# Side-chain substitutions in a nanobody against a Lebetimonas TetR-type protein

The target was the HTH tetR-type domain-containing protein from Lebetimonas.

Target sequence: MKQKIIKTALKHFAIEGYKNTSLEKIAKELNITKPALYYHFKNKNDLYNAIFINYFISLEFKISGNIFKDLENYIDSLHAFFTKEPLLSKLLSKEISCEFRNLNEEAVSIITKMIQTLNKILKKTNINPFFIQNMIISSFTTYLNTMEIRKKITSLITCCKISSEFNLKEELMLTITNYIKAKQ

Starting nanobody, numbered sequentially like the target: QVQLVESGGGVVQPGRSLRLSCAASGSVSRIVLMGWYRQAPGKQRELVASIYIRSRITNYADSVKGRFTISRDNSKNTMYLQMNSLKPEDTAVYYCYAQTARRTSGGGFYYDEYWGQGTQVTVSS

Backbone model:
């Protein structure tokens, strides 16, 4: 039951936003009472944060000590993660725009693992891990959040052939690899 | 700040069970995550299981899923690891782990990590 509540809540929060999400609507969709939902989650903020913890806890990064192999594994892991549940891309983008104001100490701790991993990968370089994280996260979230609008824009362009799809993983890896080589 | 004391380790035959306990004391109200790590000879310390205190969401290493269960008794500030169907590959020193959080003046969080002394688990014929 707890997992069903979290999955249903992800849909509501990702689509309607934090402010407009109602625990009553979530309980109604699951055909449970509001008190039954409160048995698992004390309030809206606890349920919201449980979404981040529940999904991001499975995000693991392998570190071999080879910077380019480790970056490829990092990018592959994030690509698989966001592709498996695209609603997480929408949710994360909304929370980023609010400067993580709705996240508690548990959710911040688990999300921080992404930057901590990059810091380990890049430890022998002069590269700020926030820059690399911004490139990767912004690219994945923008790519996934704009799938339909890119198709619409492409259909309106008559002068030349533009594809609405591209291999984001390959483009990111090529760009970041060349950037790192240039900075060394 | 936080002190962690493990107990329940020992020598057992393959296929048997053990239950590890970790008693937490000190600033226990600041604990946000508790877990078990293990380290076999010649290997790096690895996560076995963890539990987030507020959300109660658990995580397990693939190698122990379905065999090990992490739980916590809030009234006793004690975390448990029930280890069923033990294999020789589970032989290691098991460490209790805790992460605490406190708010910074700048609106963020400051985290500290705490480790127990470890308890030996040996699975052999």
């Amino acid at each position: 039951m707890k997992q069903k509540i979290i999955k249903t809540a992800l849909k509501h929060f990702a689509i309607e936003g934090y402010k407009n999400t109602s625990l009553e609507k979530i309980a109604k969709e699951l055909n449970i009472t509001k008190p039954a939902l409160y048995y698992h989650f004390k309030n809206k903020n606890d349920l919201y944060n449980a979404i981040f913890i529940n999904y991001f806890i499975s995000l693991e990064f392998k570190i071999s000590g080879n910077i380019f192999k480790d970056l490829e594994n990092y990018i592959d892991s994030l690509h698989a993660f966001f592709t498996k549940e695209p609603l997480l891309s929408k949710l994360l983008s909304k929370e980023i725009s609010c400067e993580f104001r709705n996240l508690n100490e548990e959710a911040v701790s688990i999300i921080t693992k992404m930057i901590q991993t990059l810091n380990k990968i890049l430890k022998k370089t002069n590269i700020n891990p926030f820059f690399i994280q911004n490139m990767i996260i912004s690219s994945f979230t923008t790519y996934l959040n704009t799938m339909e609008i890119r198709k619409k824009i492409t259909s309106l362009i008559t002068c030349c052939k533009i594809s609405s799809e591209f291999n984001l993983k390959e483009e990111l890896m090529l760009t970041i690899t060349n950037y790192i080589k240039a900075k060394q | 700040q936080v002190q962690l004391v493990e107990s329940g380790g020992g020598v057992v035959q393959p296929g048997r069970s053990l239950r590890l306990s970790c008693a937490a004391s000190g600033s226990v109200s600041r604990i946000v995550l508790m877990g078990w790590y293990r380290q076999a000879p010649g290997k790096q310390r690895e996560l076995v299981a963890s539990i987030y205190i507020r959300s109660r969401i658990t995580n397990y290493a693939d190698s122990v899923k379905g065999r090990f269960t992490i739980s916590r008794d809030n009234s006793k500030n004690t975390m448990y690891l029930q280890m069923n169907s033990l294999k020789p590959e589970d032989t290691a020193v098991y460490y209790c782990y805790a992460q605490t959080a406190r708010r910074t003046s700048g609106g963020g969080f400051y985290y500290d990590e705490y480790w127990g002394q470890g308890t030996q688990v040996t699975v052999s014929s």

All structures and binding outcomes described here were predicted from models of the complex, and none was measured.

## Trial 1: I57S + Y111K

With I57S + Y111K, the design ranked far lower than the starting nanobody. In the starting binder, Ile57 of CDR2 lay against target Ala50, Ile53 and Asn54. Tyr111 of CDR3 rested on target Val108 and Ser109 and hydrogen-bonded to the backbone of Glu105 and Ser109. The variant could not be placed reliably, so its contacts are unknown, but a small serine and a flexible, charged lysine were probably poor replacements for these packing groups.

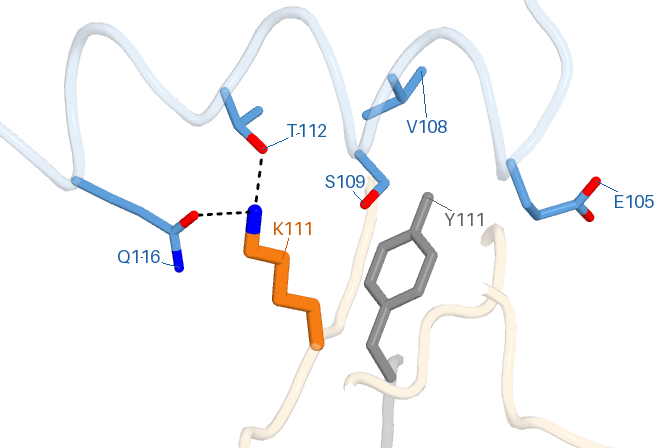
Y111K beside target Glu105, Val108, Ser109, Thr112 and Gln116, with the old side chain gray, the new one orange and target residues blue. Dashes in these pictures mark polar contacts in a single prediction; the text goes by what most predictions agree on, which may be fewer bonds.

## Trial 2: V32F + F109Y

The modelled interface improved with V32F + F109Y, and this became the best design so far. In CDR1, Val32 had reached only target Glu105, whereas the larger Phe32 also covered Glu106 and Ser109. In CDR3, Tyr109 retained the packing on target Asn104, Glu105 and Val108 and added a hydrogen bond to the Glu105 backbone. These gains apparently outweighed the loss of a hydrogen bond from binder Gln99 to target Ser109, though neither substitution can be credited alone.

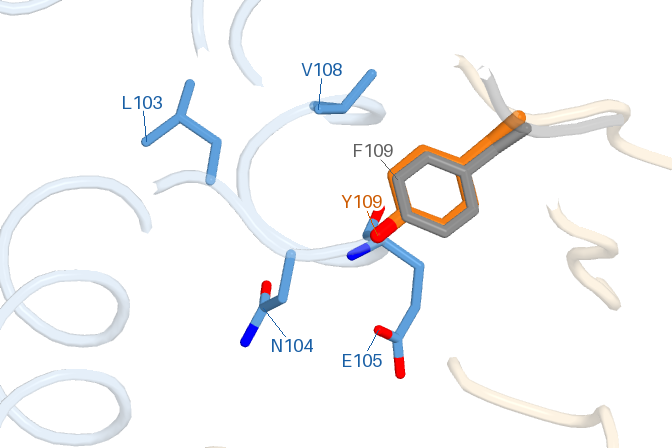
F109Y beside target Leu103, Asn104, Glu105 and Val108.

## Trial 3: R54V + Y111L

R54V + Y111L was inferior by the score and was discarded. In CDR2, Val54 kept the packing and backbone hydrogen bond to target Glu106 but could not replace the arginine's salt bridge with Glu105. Leu111 touched only target Ser109, giving up Val108 and the tyrosine's hydrogen bonds, and binder Tyr109 also lost its bond to the Glu105 backbone. Aliphatic side chains seemed unable to satisfy this polar stretch of helix.

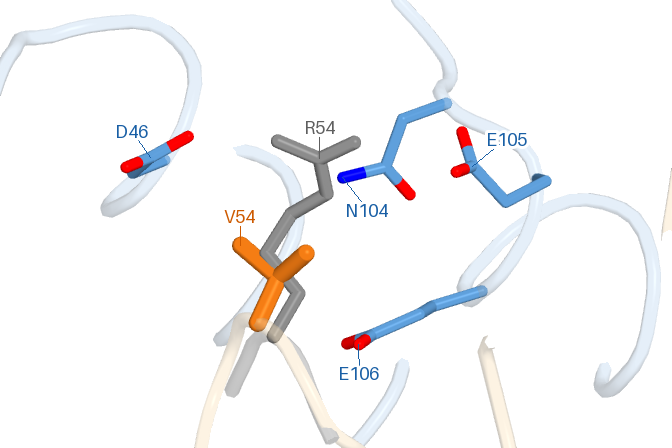
R54V beside target Asp46, Asn104, Glu105 and Glu106.

## Trial 4: I57N + Y109L

Introducing I57N + Y109L made the modelled interface deteriorate sharply. Binder Asn57 hydrogen-bonded to target Glu106 and touched target Ile57, but left the site formed by Ala50, Ile53 and Asn54. Leu109 retained only target Val108. Binder Phe32 also lost target Glu106, and Tyr52 lost target Ile53 and Ile57. New hydrogen bonds, from binder Tyr52 to target Ser109 and from binder Arg103 to the target Leu103 backbone, apparently did not repay the lost packing.

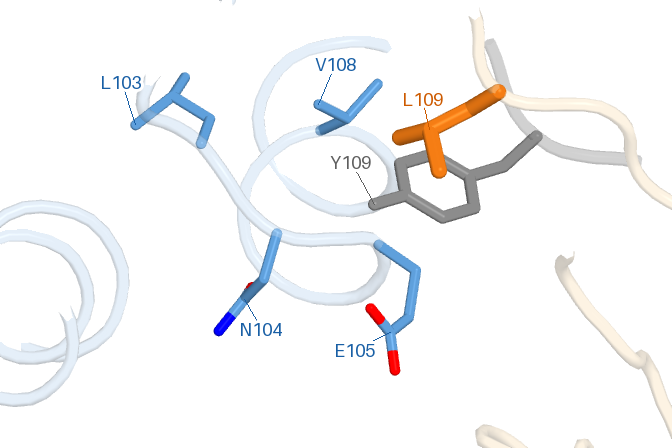
Y109L beside target Leu103, Asn104, Glu105 and Val108.

## Trial 5: R54E + T58K + N59D

The CDR2 variant R54E + T58K + N59D ranked far below the best design so far. Glu54 exchanged the salt bridge with target Glu105 for one with Lys42, while Lys58, like the threonine, only grazed target Ile57. Asp59 stayed on that isoleucine but brought a negative charge near target Glu60. Several neighbouring contacts were lost, including the backbone hydrogen bond from binder Ser55 to target Lys2. Adding carboxylates to an already acidic surface was a likely cause.

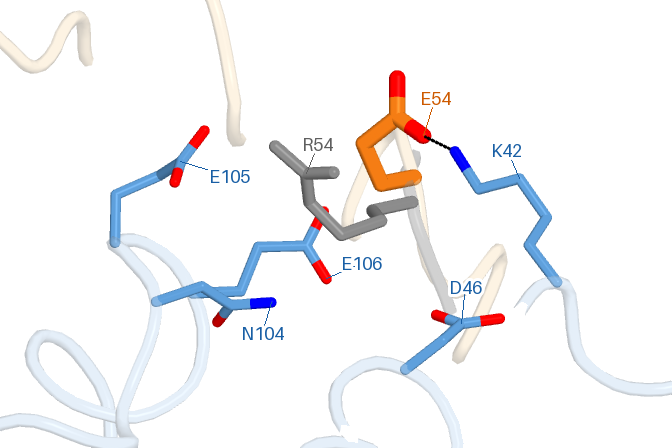
R54E beside target Lys42, Asp46, Asn104, Glu105 and Glu106.

## Trial 6: Y52R + I57T

Y52R + I57T proved markedly inferior by the score. In CDR2, Tyr52 had spanned target Ile53, Ile57, Glu106 and Ile110, but Arg52 kept only Glu106 and Ile110 and formed no salt bridge. Thr57, branched like isoleucine but smaller and polar, held only target Ile53. Binder Ser55 again lost its bond to target Lys2. Both substitutions withdrew nonpolar surface from a hydrophobic patch, which probably explains the decline.

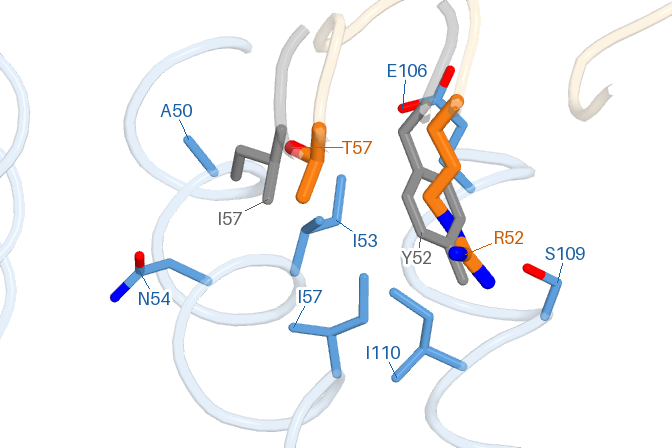
Y52R + I57T beside target Ala50, Ile53, Asn54, Ile57, Glu106, Ser109 and Ile110.

## Trial 7: I53L + E113D

The design carrying I53L + E113D ranked higher, and both substitutions were carried forward. Binder Leu53 in CDR2 made the same backbone hydrogen bond to target Glu106 as the isoleucine had. Neither Glu113 nor Asp113 in CDR3 contacted the target consistently. The contacts therefore did not explain the gain.

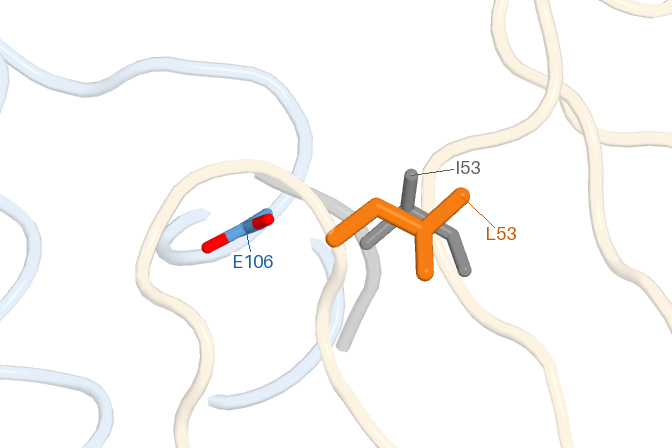
I53L beside target Glu106.

## Trial 8: L53I + R56G

With L53I + R56G, the modelled interface deteriorated. The restored binder Ile53 kept its backbone bond to target Glu106. In CDR2, Arg56 had hydrogen-bonded to the backbone of target Tyr39 and His40 and, through its own backbone, to Lys2, despite lying near that residue's positive charge. Gly56 merely brushed Lys2. The lost bonds and added loop flexibility may have outweighed any relief of repulsion, although the reversion could also have contributed.

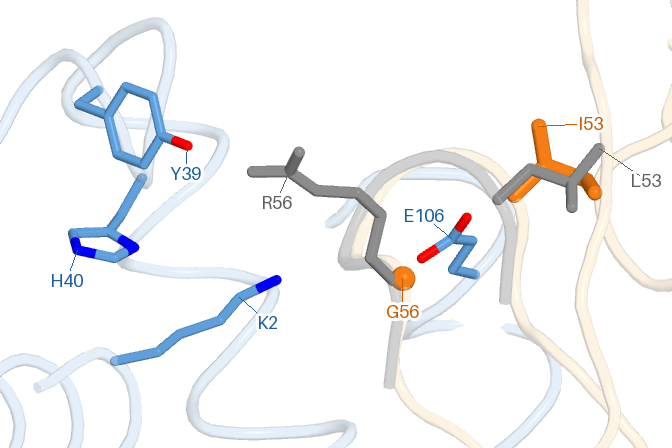
L53I + R56G beside target Lys2, Tyr39, His40 and Glu106.

## Trial 9: R54S + Y109F

R54S + Y109F ranked much lower. In the best design so far, Arg54 formed salt bridges with target Asp46 and Glu105 and lay against Asp46 and Glu106; Ser54 preserved only the backbone bond to Glu106. Phe109 packed as the tyrosine had, without its hydrogen bond. Binder Tyr52 gained target Ile110, but Ser55 lost target Ala50 and Arg56 lost target His40. Removing the positive charge from the acidic cluster was probably the larger cost.

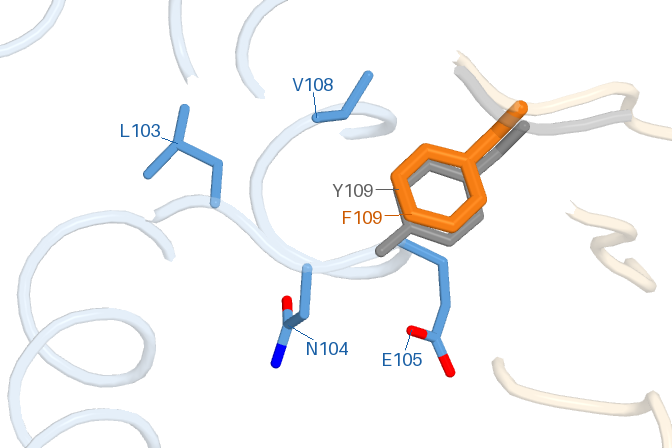
Y109F beside target Leu103, Asn104, Glu105 and Val108.

## Trial 10: R56G + Y111F

By the score, R56G + Y111F was inferior to the best design so far. Gly56 again gave up the hydrogen bonds to target Lys2, Tyr39 and His40. Phe111 still rested on target Val108 and Ser109 but, lacking a hydroxyl, no longer bonded to the target backbone. The result suggested that these polar contacts mattered, without showing which mattered more.

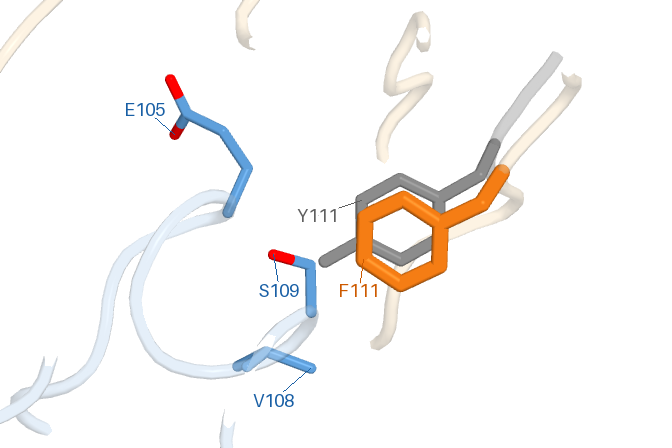
Y111F beside target Glu105, Val108 and Ser109.

## Trial 11: S55V + Y111K

A large deterioration of the modelled interface followed S55V + Y111K. In CDR2, Ser55 had hydrogen-bonded to target Glu106 through both side chain and backbone. Val55 lost these bonds, although it kept target Lys2 and Ala50 and added packing on Asp46. Binder Arg54 also stopped packing on Glu106, so the branched valine may have displaced the loop. Lys111 made only glancing contact with target Ser109 and Gln116, replacing neither the tyrosine's ring nor its hydroxyl.

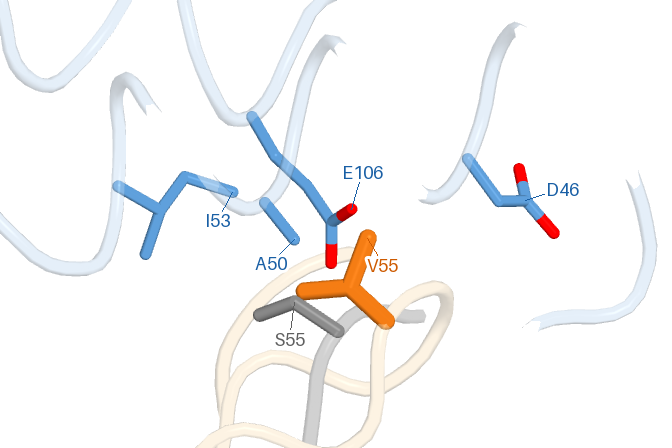
S55V beside target Asp46, Ala50, Ile53 and Glu106.

## Trial 12: R54S + Y111A

The R54S + Y111A variant ranked far lower and yielded no dependable binding geometry. It removed both the arginine that bridged target Asp46 and Glu105 and the tyrosine that gripped the helix around Ser109. Serine and alanine were presumably too short to take over either role.

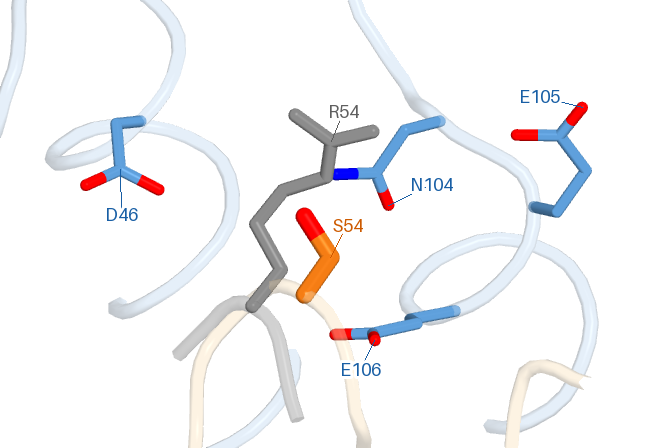
R54S beside target Asp46, Asn104, Glu105 and Glu106.

## Trial 13: F32W + L53N + Y109L

F32W + L53N + Y109L was far inferior by the score. Trp32 covered the same target residues as phenylalanine, and Asn53 kept the backbone bond to target Glu106. Leu109 again held only target Val108, losing Asn104 and Glu105. As in trial 4, binder Tyr52 left target Ile53 and Ile57, and binder Arg103 bonded to the target Leu103 backbone. The repeated pattern suggested that a ring at binder position 109 helped to seat the whole interface, although the other substitutions may have shared the cost.

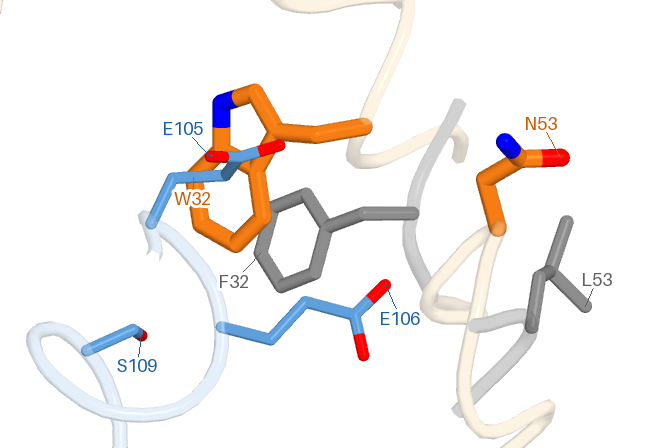
F32W + L53N beside target Glu105, Glu106 and Ser109.

## Trial 14: F32L + Y52L + Y109D

The modelled interface deteriorated severely with F32L + Y52L + Y109D. Leu32 reached only target Glu105, while Leu52 preserved the tyrosine's packing and added target Ile110. Asp109 replaced aromatic packing with a negative charge close to target Glu105, a plausible source of repulsion. The binder shifted, gaining contacts with target Ile57, Glu60 and Ser109 but losing the bond from Leu53 to target Glu106 and the salt bridge from Arg54 to target Asp46.

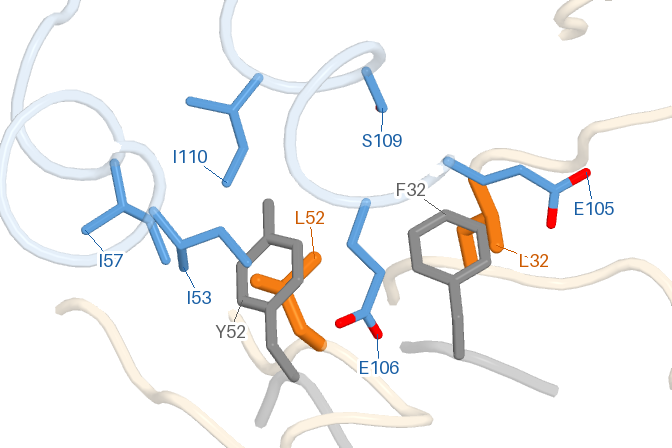
F32L + Y52L beside target Ile53, Ile57, Glu105, Glu106, Ser109 and Ile110.

## Trial 15: S55A + N59F + Y109F

S55A + N59F + Y109F was superior by the score and became the best design so far. Ala55 lacked the serine hydroxyl but, unlike valine, preserved the backbone bonds to both target Lys2 and Glu106, and it packed on Ile53 as well as Ala50. Phe59 extended the asparagine's contact with target Ile57 to Glu60. Phe109 kept its packing without the hydrogen bond, while binder Tyr52 gained target Ile110 and Tyr111 gained packing on target Glu105. Broader nonpolar contact seemed to outweigh the lost hydroxyls, though no substitution was tested alone.

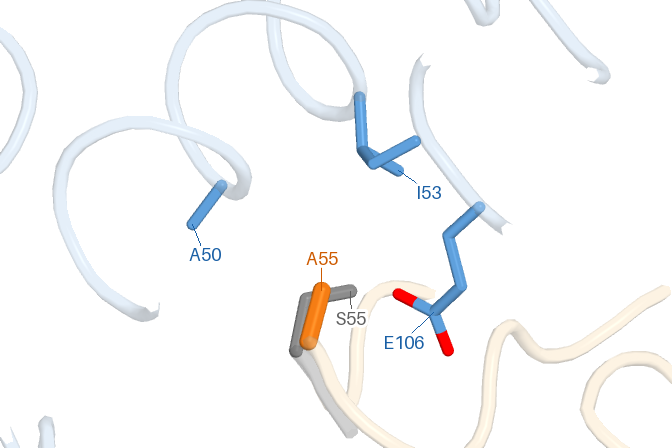
S55A beside target Ala50, Ile53 and Glu106.

## Trial 16: F32D + I57L

With F32D + I57L, the design ranked far lower, and the model settled on no reliable placement. Asp32 replaced a ring that had covered target Glu105, Glu106 and Ser109, and would be expected to repel the glutamates. Binder Leu57 altered the branching of the side chain facing target Ala50, Ile53 and Asn54, but its effect could not be separated.

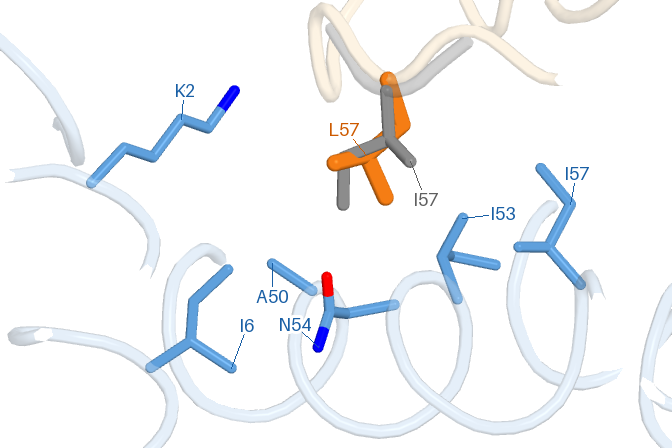
I57L, laid onto the earlier design's pose, beside target Lys2, Ile6, Ala50, Ile53, Asn54 and Ile57.

## Trial 17: I57L + F59L

I57L + F59L caused a steep deterioration of the modelled interface. Binder Leu57 kept target Ile53 and Asn54 but lost Ala50, and Leu59 kept target Ile57 but lost Glu60. Binder Tyr111 also ceased to pack on target Glu105. Since both new side chains were hydrophobic, shape and reach probably mattered here as well as polarity.

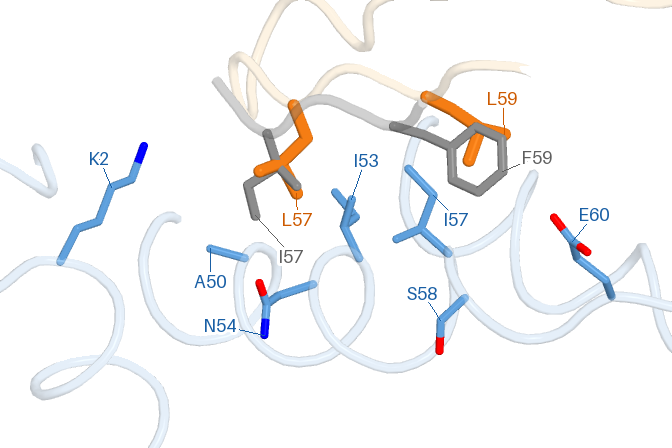
I57L + F59L beside target Lys2, Ala50, Ile53, Asn54, Ile57, Ser58 and Glu60.

## The final design and the preferences of the target

The design from trial 15 was the best overall, with a confidently predicted interface that ranked far higher than the starting one. It carried V32F + I53L + S55A + N59F + E113D, position 109 having returned to phenylalanine.

Final sequence: QVQLVESGGGVVQPGRSLRLSCAASGSVSRIFLMGWYRQAPGKQRELVASIYLRARITFYADSVKGRFTISRDNSKNTMYLQMNSLKPEDTAVYYCYAQTARRTSGGGFYYDDYWGQGTQVTVSS

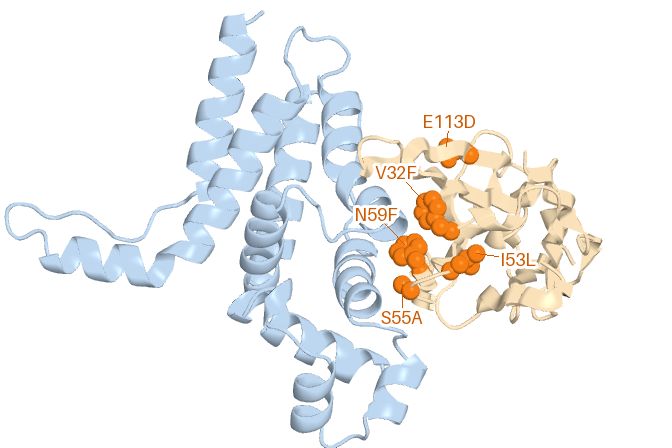
The final complex, with the target pale blue, the binder pale orange and the side chains that differ from the start shown as orange spheres.

Because substitutions were always combined, preferences at individual positions remain inferences. Along the target surface from Asn104 to Ser109, the predictions favoured aromatic binder residues: Phe32, phenylalanine or tyrosine at 109, and Tyr111, whose hydroxyl could reach the target backbone. Against the patch formed by target Ala50, Ile53, Ile57 and Ile110, they favoured Tyr52, a small Ala55, a β-branched Ile57 and Phe59. They also favoured binder Arg54 between target Asp46 and Glu105, Arg56 near the target His40 backbone, and a CDR2 conformation that kept backbone hydrogen bonds to target Glu106 and Lys2.

The predictions disfavoured acidic binder residues at 32, 54, 59 and 109, all near target carboxylates, as well as leucine at 109, valine at 55 and glycine at 56. Every variant that replaced binder Arg54, Ile57 or Tyr111 ranked lower, even when the replacement was conservative.